Interviewer: The target is an ArsR/SmtB family transcription factor from Loigolactobacillus zhaoyuanensis.

Target sequence: MTVTQEKLLHALNNRVRLAILEALKSGKKNVTELTDLIDAKQSNISQHLACLRGCGLIQQTRQGKYYYYEIVNTDIIHFLDEMTVVINSLNWTNEQTKVTCQSHMP

Starting minibinder: GDDDDDDEDDLVISFIIARALMRAFARARPNGDSDRARFYMSLARQAWARFQRRIRRLRRRRRGGGDDDDDDERLFRILAQAFRHAMRAAAS

Computed backbone of the complex, before any changes:
């Protein structure tokens, strides 16, 4: 792994990049598929994909005329799972606030 | 204006990363995976340095306003305590 620690922390610290990584946990996807799953413009997703590639978190493969992206190893997926546990604990804490009391999960 | 790049750290995500690093370190250490534990510890040190730089920038920019967001300050204290606790646990 050639990712510097600063690059890794930078790559993880963005809402859209985290959404991309979460989408890729289920398998490789092209940019069109990611645009369908993520509330962001395709140009923004493409820029974040370049950042994630440059930081070493995802790799690009060509399949036919499309480029697909996938997480480079399971350690990254496991760390994303740790972040999910923390996020859920924040939602549990927020249930004592108006956000969770007024919102619902459909 | 004072608009920074979109690449600027998000404070909530910084907290999530710090907590996730502590969980990953705590999980690796008792399993005897010293390489993974060292990796998470090294990442935690870098996350702490990055967090401190972010706080110093925010405090410099908002010092003239006089009134900081209470939620941001509470998050900073919680995150600082979590990182200090992690650093002490890793040193033992």
């Amino acid at each position: 792994m050639t990712v510097t620690q600063e690059k890794l922390l930078h790559a993880l610290n963005n809402r859209v990049r985290l959404a991309i990584l979460e989408a890729l946990k289920s398998g490789k996807k092209n940019v069109t598929e990611l645009t369908d799953l993520i509330d962001a413009k395709q140009s923004n997703i493409s820029q974040h994909l370049a950042c994630l590639r440059g930081c070493g978190l995802i790799q690009q493969t060509r399949q036919g005329k499309y480029y697909y992206y996938e997480i480079v190893n399971t350690d990254i997926i496991h760390f994303l799972d740790e972040m999910t546990v923390v996020i859920n604990s924040l939602n549990w804490t927020n249930e004592q606030t108006k956000v969770t009391c007024q919102s619902h999960m459909p | 204006g004072d608009d920074d790049d979109d690449d600027e750290d998000d404070l909530v995500i910084s907290f999530i990363i710090a907590r996730a690093l502590m969980r990953a370190f705590a999980r690796a250490r008792p399993n005897g995976d010293s390489d993974r534990a060292r990796f998470y510890m090294s990442l935690a040190r870098q996350a702490w340095a990055r967090f401190q730089r972010r706080i110093r920038r925010l405090r410099r920019r908002r010092r003239g306003g006089g009134d900081d967001d209470d939620d941001d300050e509470r998050l900073f204290r919680i995150l600082a305590q979590a990182f200090r606790h992690a650093m002490r646990a890793a040193a033992s």

Designer: Every structure and effect here comes from a computed prediction of the interface, not from measurement.

Interviewer: What does p.Asp10Thr/p.Arg36Tyr do, in the binder's opening loop and helix 2?

Designer: Predicted affinity decreases sharply from the start. Binder Asp10 makes a backbone-mediated hydrogen bond with target Asn13, which threonine only grazes, and neighbouring Asp9 also loses Asn13. Tyrosine gives up Arg36's salt bridge to target Asp75. Either change could be responsible.

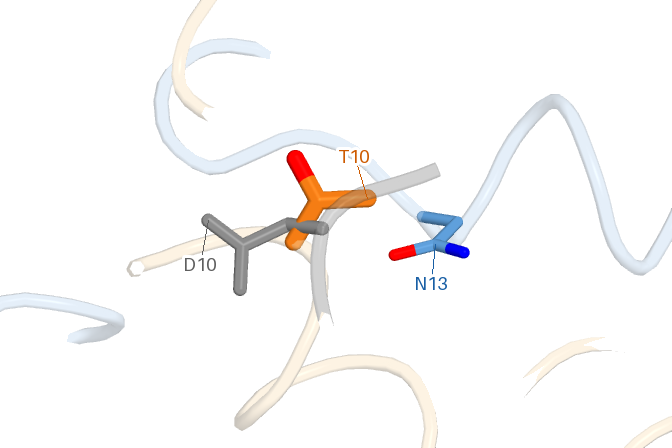
The change p.Asp10Thr beside target Asn13, with the old side chain gray, the new one orange and the target blue. These views use one predicted model apiece and draw its polar contacts as dashes; a bond that most other predictions lack is treated as absent in the text.

Interviewer: And p.Phe39Leu/p.Leu43Arg, both in helix 2?

Designer: That mutant scores far below the start and cannot be placed reliably. Binder Phe39 only brushes the target, whereas Leu43 rests against target Gln5, Leu8 and Leu9. A charge beside those leucines is a plausible problem, though the changes aren't separated.

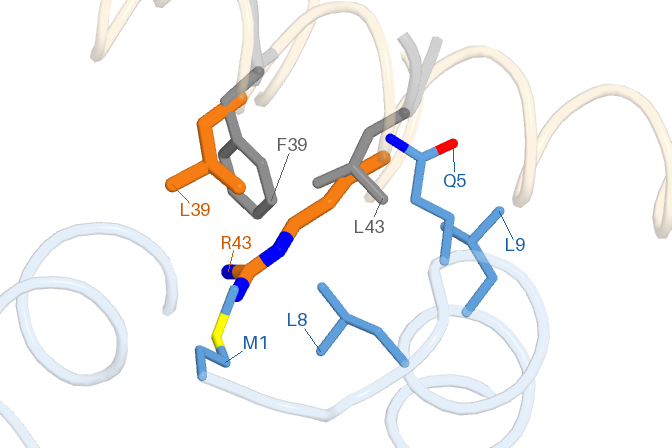
The changes p.Phe39Leu/p.Leu43Arg overlaid on the earlier pose, with target Gln5, Leu8 and Leu9.

Interviewer: What about p.Leu21Trp/p.Arg23Thr in helix 1?

Designer: Computed binding goes down. Tryptophan keeps Leu21's contact with target Phe79 and adds target Leu8, but short, neutral threonine loses Arg23's salt bridge to target Glu82 and its contact with Val85. That loss may outweigh the added hydrophobic surface.

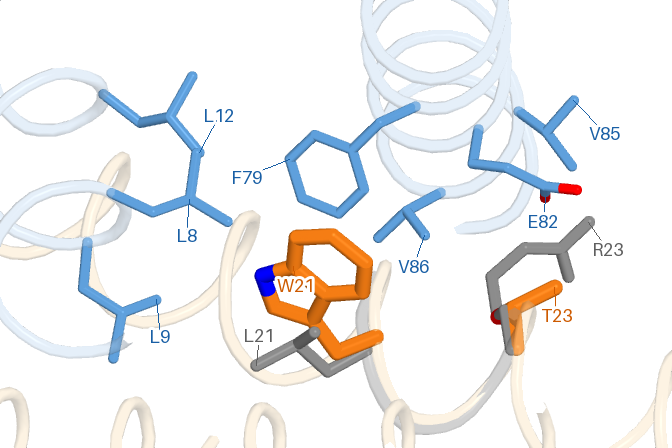
The changes p.Leu21Trp/p.Arg23Thr with target Leu8, Phe79, Glu82 and Val85.

Interviewer: How does p.Ile17Lys, also in helix 1, fare?

Designer: Predicted binding is greatly reduced, and the binder's position becomes uncertain. Its Ile17 nestles among target Leu12, Asn13 and Met83, a largely nonpolar site where burying lysine's charge is probably costly.

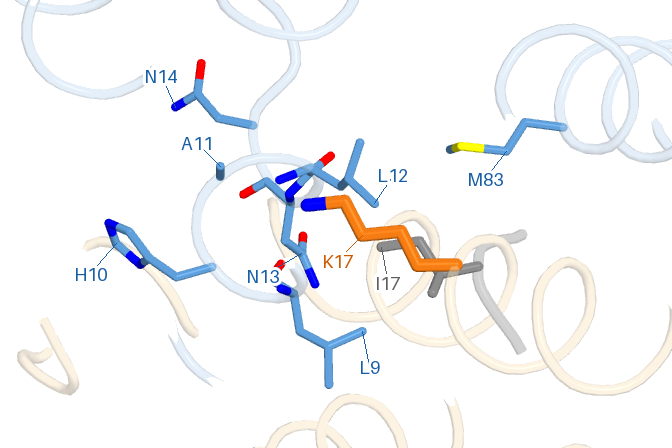
The change p.Ile17Lys overlaid on the earlier pose, with target Leu12, Asn13 and Met83.

Interviewer: And a neutral residue there, p.Ile17Gln?

Designer: It also scores far below the start, again without a dependable placement. Charge alone therefore cannot explain both results. The site seems to need isoleucine's hydrophobicity, its branched shape, or both.

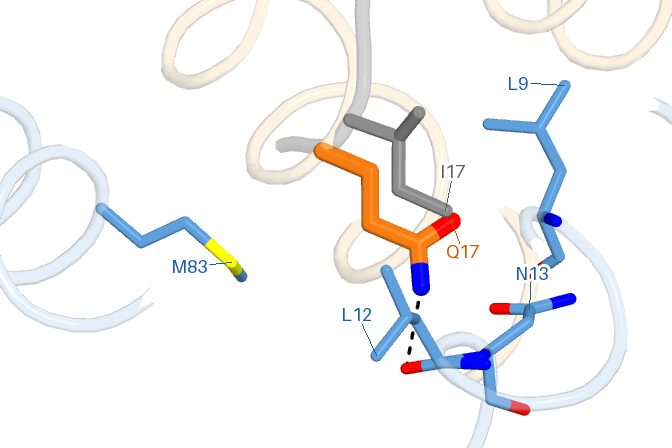
The change p.Ile17Gln with target Leu9, Leu12, Asn13 and Met83.

Interviewer: What happens with p.Ile13Gln/p.Ala47Ile, in helices 1 and 2?

Designer: The modelled interaction gets much weaker, leaving no trustworthy arrangement. Binder Ile13 lies across target Asn13, Asn14, Arg15 and Leu18, while binder Ala47 meets target Leu9. Glutamine may cover its patch poorly, or isoleucine may crowd a space suited to alanine.

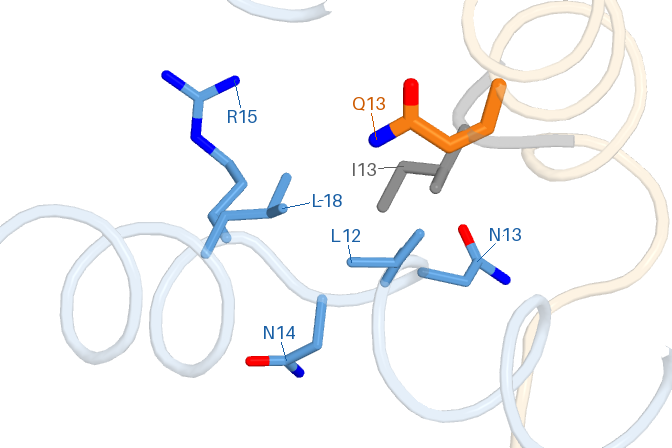
The change p.Ile13Gln with target Asn13, Asn14, Arg15 and Leu18.

Interviewer: And p.Ile16Asp/p.Arg36Tyr, in the same helices?

Designer: Computed binding drops steeply and the complex is uncertain, so the start remains the best design so far. Binder Ile16 sits among target Met83, Val86, Ile87 and Leu90, probably a poor environment for a carboxylate. The salt bridge to target Asp75 loses its arginine too, so aspartate cannot take all the blame.

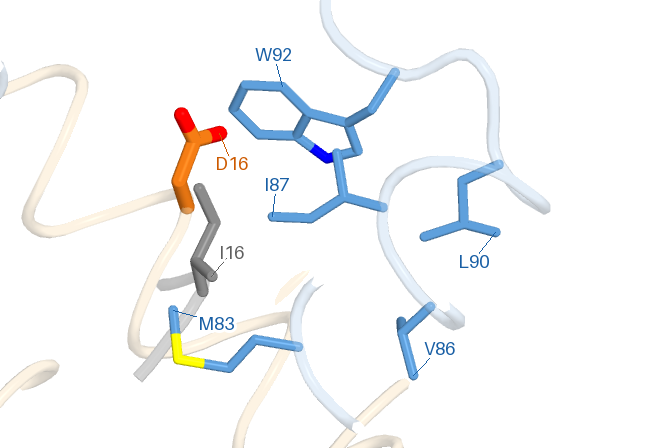
The change p.Ile16Asp with target Met83, Val86, Ile87 and Leu90.

Interviewer: What does p.Val12Ile/p.Gln46Thr do, again in helices 1 and 2?

Designer: Predicted affinity increases, making this the best design so far, and both changes carry forward. Binder Val12 has no consistent partner, but the longer isoleucine reaches target Val99. Where Gln46 simply leans on target Gln5, threonine hydrogen-bonds to it and touches target Glu6 and Leu9. Its hydroxyl and methyl may suit that mixed surface, although either change could supply the gain.

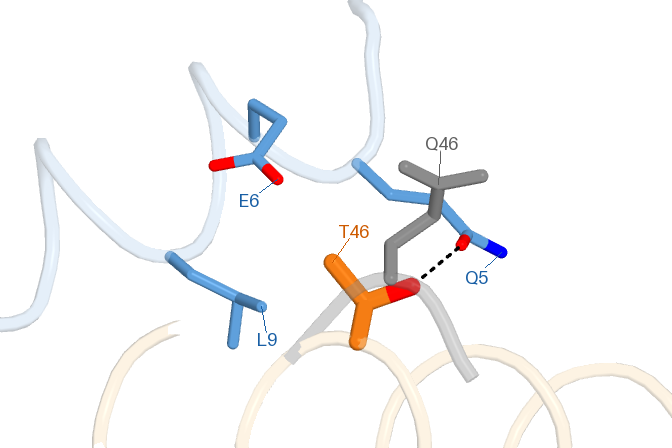
The change p.Gln46Thr with target Gln5, Glu6 and Leu9.

Interviewer: On that background, what about p.Leu11Phe/p.Arg19Tyr in helix 1?

Designer: The mutant scores below the best design so far. Binder position 11 stays off the interface, and tyrosine touches target Val86 as arginine does. Binder Thr46 loses contact with target Glu6, but the contacts offer little further explanation.

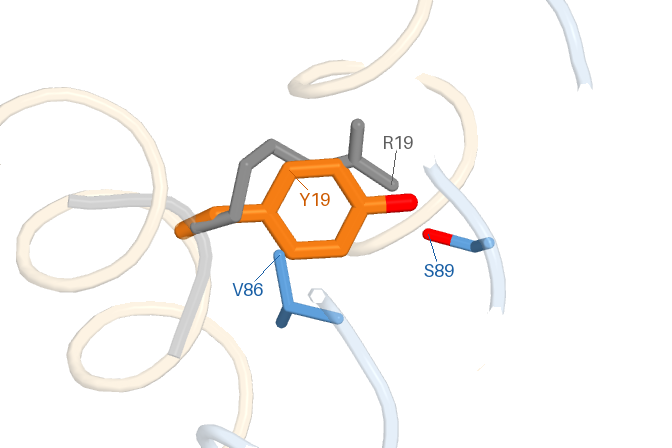
The change p.Arg19Tyr with target Val86 and Ser89.

Interviewer: And p.Ala24Leu, further along that helix?

Designer: The modelled interaction gets stronger, and Leu24 joins the best design so far. Alanine makes no lasting contact, whereas leucine reaches target Phe79 and Glu82. Binder Ile17 also gains Phe79, and binder Arg23 trades its contact with target Val85 for closer packing against Glu82. Leucine probably fills spare room beside the aromatic ring, extending the hydrophobic interface.

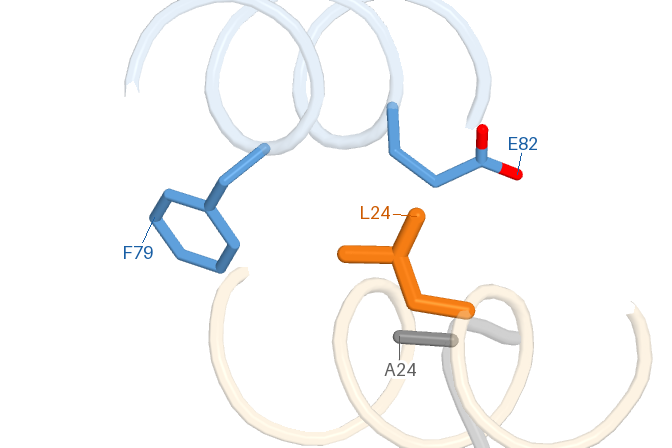
The change p.Ala24Leu with target Phe79 and Glu82.

Interviewer: How about p.Glu8Leu/p.Arg19Leu, in the opening loop and helix 1?

Designer: Predicted binding is reduced. Binder position 8 still has no regular partner and position 19 still meets target Val86, but the binder moves. Its Asp9 leaves target Asn13 for a salt bridge with target Arg15, and its Ser14 loses a hydrogen bond to Asn13. Loosening that polar cluster may be the cost.

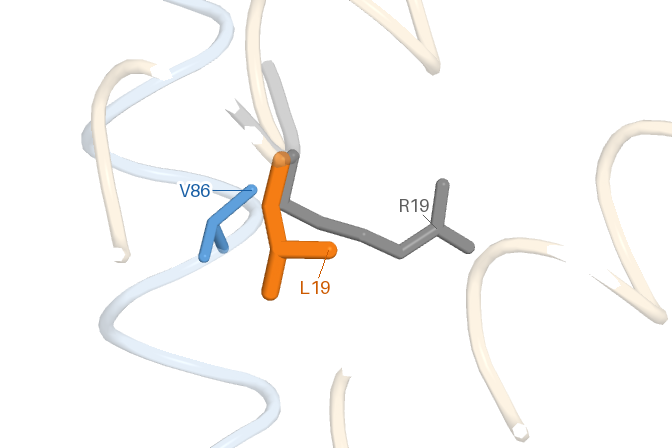
The change p.Arg19Leu with target Val86.

Interviewer: What does p.Asp9Glu do in the loop?

Designer: Predicted affinity decreases, even though glutamate hydrogen-bonds to target His10 and Asn13, where aspartate merely touches Asn13. Elsewhere, binder Thr46 loses target Glu6, and binder Arg23 shifts its packing from target Glu82 to Val85. Extra local hydrogen bonds need not improve the whole interface.

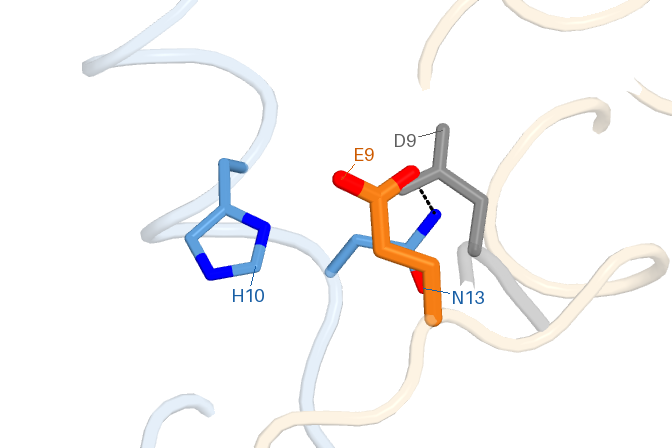
The change p.Asp9Glu with target His10 and Asn13.

Interviewer: And p.Ile16Leu/p.Arg74Lys, in helices 1 and 3?

Designer: Computed binding goes down. The binder shifts, and its Leu16 only skims target Ile87 and Leu90, losing Met83 and Val86. Binder position 74 is outside the interface either way. Leucine's different branching is the likelier cause, though it isn't isolated.

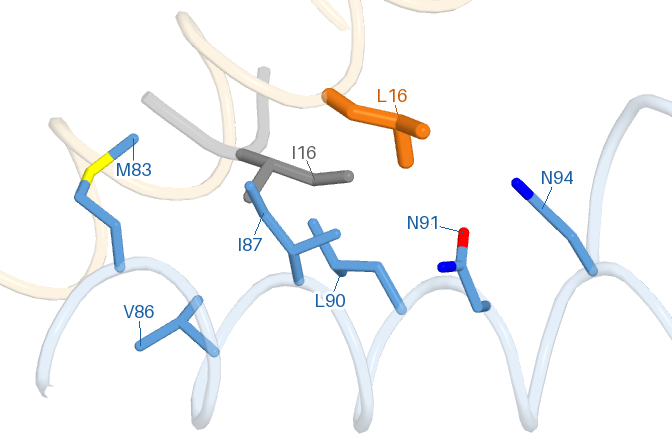
The change p.Ile16Leu with target Met83, Val86, Ile87 and Leu90.

Interviewer: What about p.Ile16Met by itself?

Designer: It scores far below the best design so far. Methionine keeps target Ile87 and Leu90 and reaches Trp92, but abandons Met83 and Val86. As the binder repositions, its Phe15 loses target Leu90 and its Ile17 loses target Phe79. This site appears to need isoleucine's shape as well as its hydrophobicity.

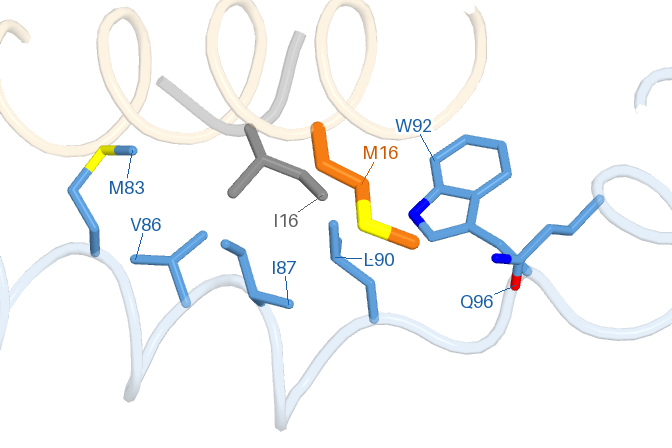
The change p.Ile16Met with target Met83, Val86, Ile87, Leu90 and Trp92.

Interviewer: How does p.Asp10Asn/p.Ala26Ile fare, in the loop and helix 1?

Designer: The modelled interaction gets much weaker. Asparagine preserves the backbone-mediated bond with target Asn13, and neither residue at binder position 26 engages the target. Binder Arg23 loses its packing against target Glu82, which hardly explains so large a drop.

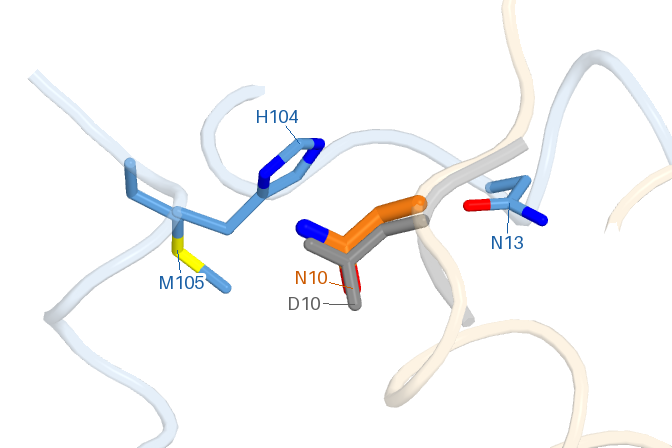
The change p.Asp10Asn with target Asn13, His104 and Met105.

Interviewer: And p.Arg50Gln in helix 2?

Designer: Predicted affinity falls sharply. Binder Arg50 stretches along target Glu6, Leu9 and His10, forming a salt bridge with Glu6. Glutamine retains only Leu9, suggesting that arginine's reach and charge both matter.

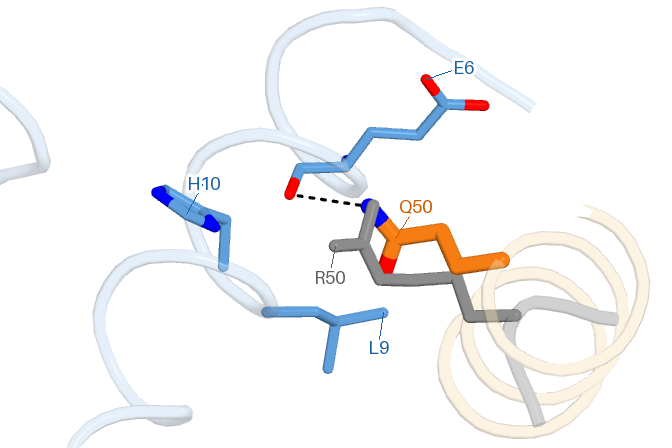
The change p.Arg50Gln with target Glu6, Leu9 and His10.

Interviewer: What about p.Arg54His, a turn further along?

Designer: Predicted binding is greatly reduced. Neither residue holds a contact with the target, and although binder Arg23 shifts its packing from target Glu82 to Val85, the contacts don't explain this result.

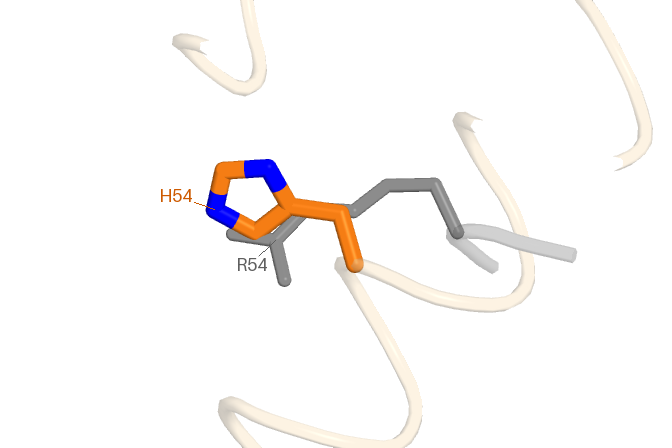
The change p.Arg54His, with no target residue close enough to draw.

Interviewer: Which design is best overall?

Designer: The one carrying p.Val12Ile/p.Ala24Leu/p.Gln46Thr. It scores far above the start, with a confidently predicted interface.

Its sequence: GDDDDDDEDDLIISFIIARALMRLFARARPNGDSDRARFYMSLARTAWARFQRRIRRLRRRRRGGGDDDDDDERLFRILAQAFRHAMRAAAS

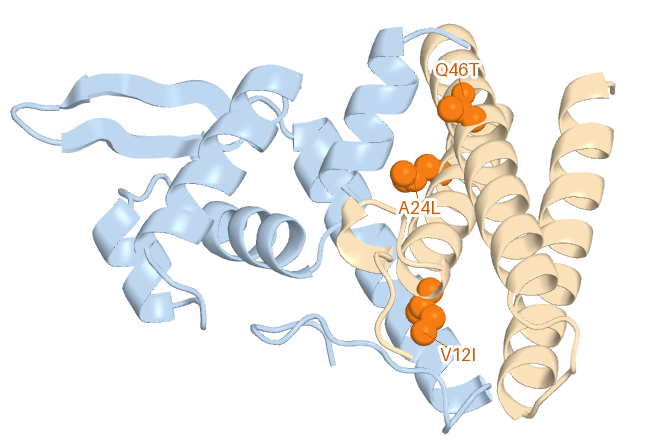
The whole final complex, target pale blue and binder pale orange, with side chains that differ from the start as orange spheres.

Interviewer: So what does this target want from a binder?

Designer: The predictions favor a hydrophobic face on binder helix 1: isoleucine at 16 against target Met83, Val86, Ile87 and Leu90, isoleucine at 17 against target Leu12, Phe79 and Met83, and leucine at 24 beside target Phe79. Around that face, binder Asp9, Asp10, Ile13 and Ser14 gather at target Asn13, while binder Arg23 and Arg27 pair with target Glu82.

On helix 2, they favor a long, positive Arg50 against target Glu6. Binder Arg36 facing target Asp75, and binder Leu43, Thr46 and Ala47 along the target's Gln5 to Leu9 stretch, have support only from paired changes. So does binder Ile12, whose contact with target Val99 doesn't persist in the final model.

The predictions disfavor polar residues at binder position 17, even similar hydrophobic replacements at 16, lengthening Asp9 and giving up salt bridges. They also favor keeping Arg54, so a position without direct contacts isn't necessarily free to change.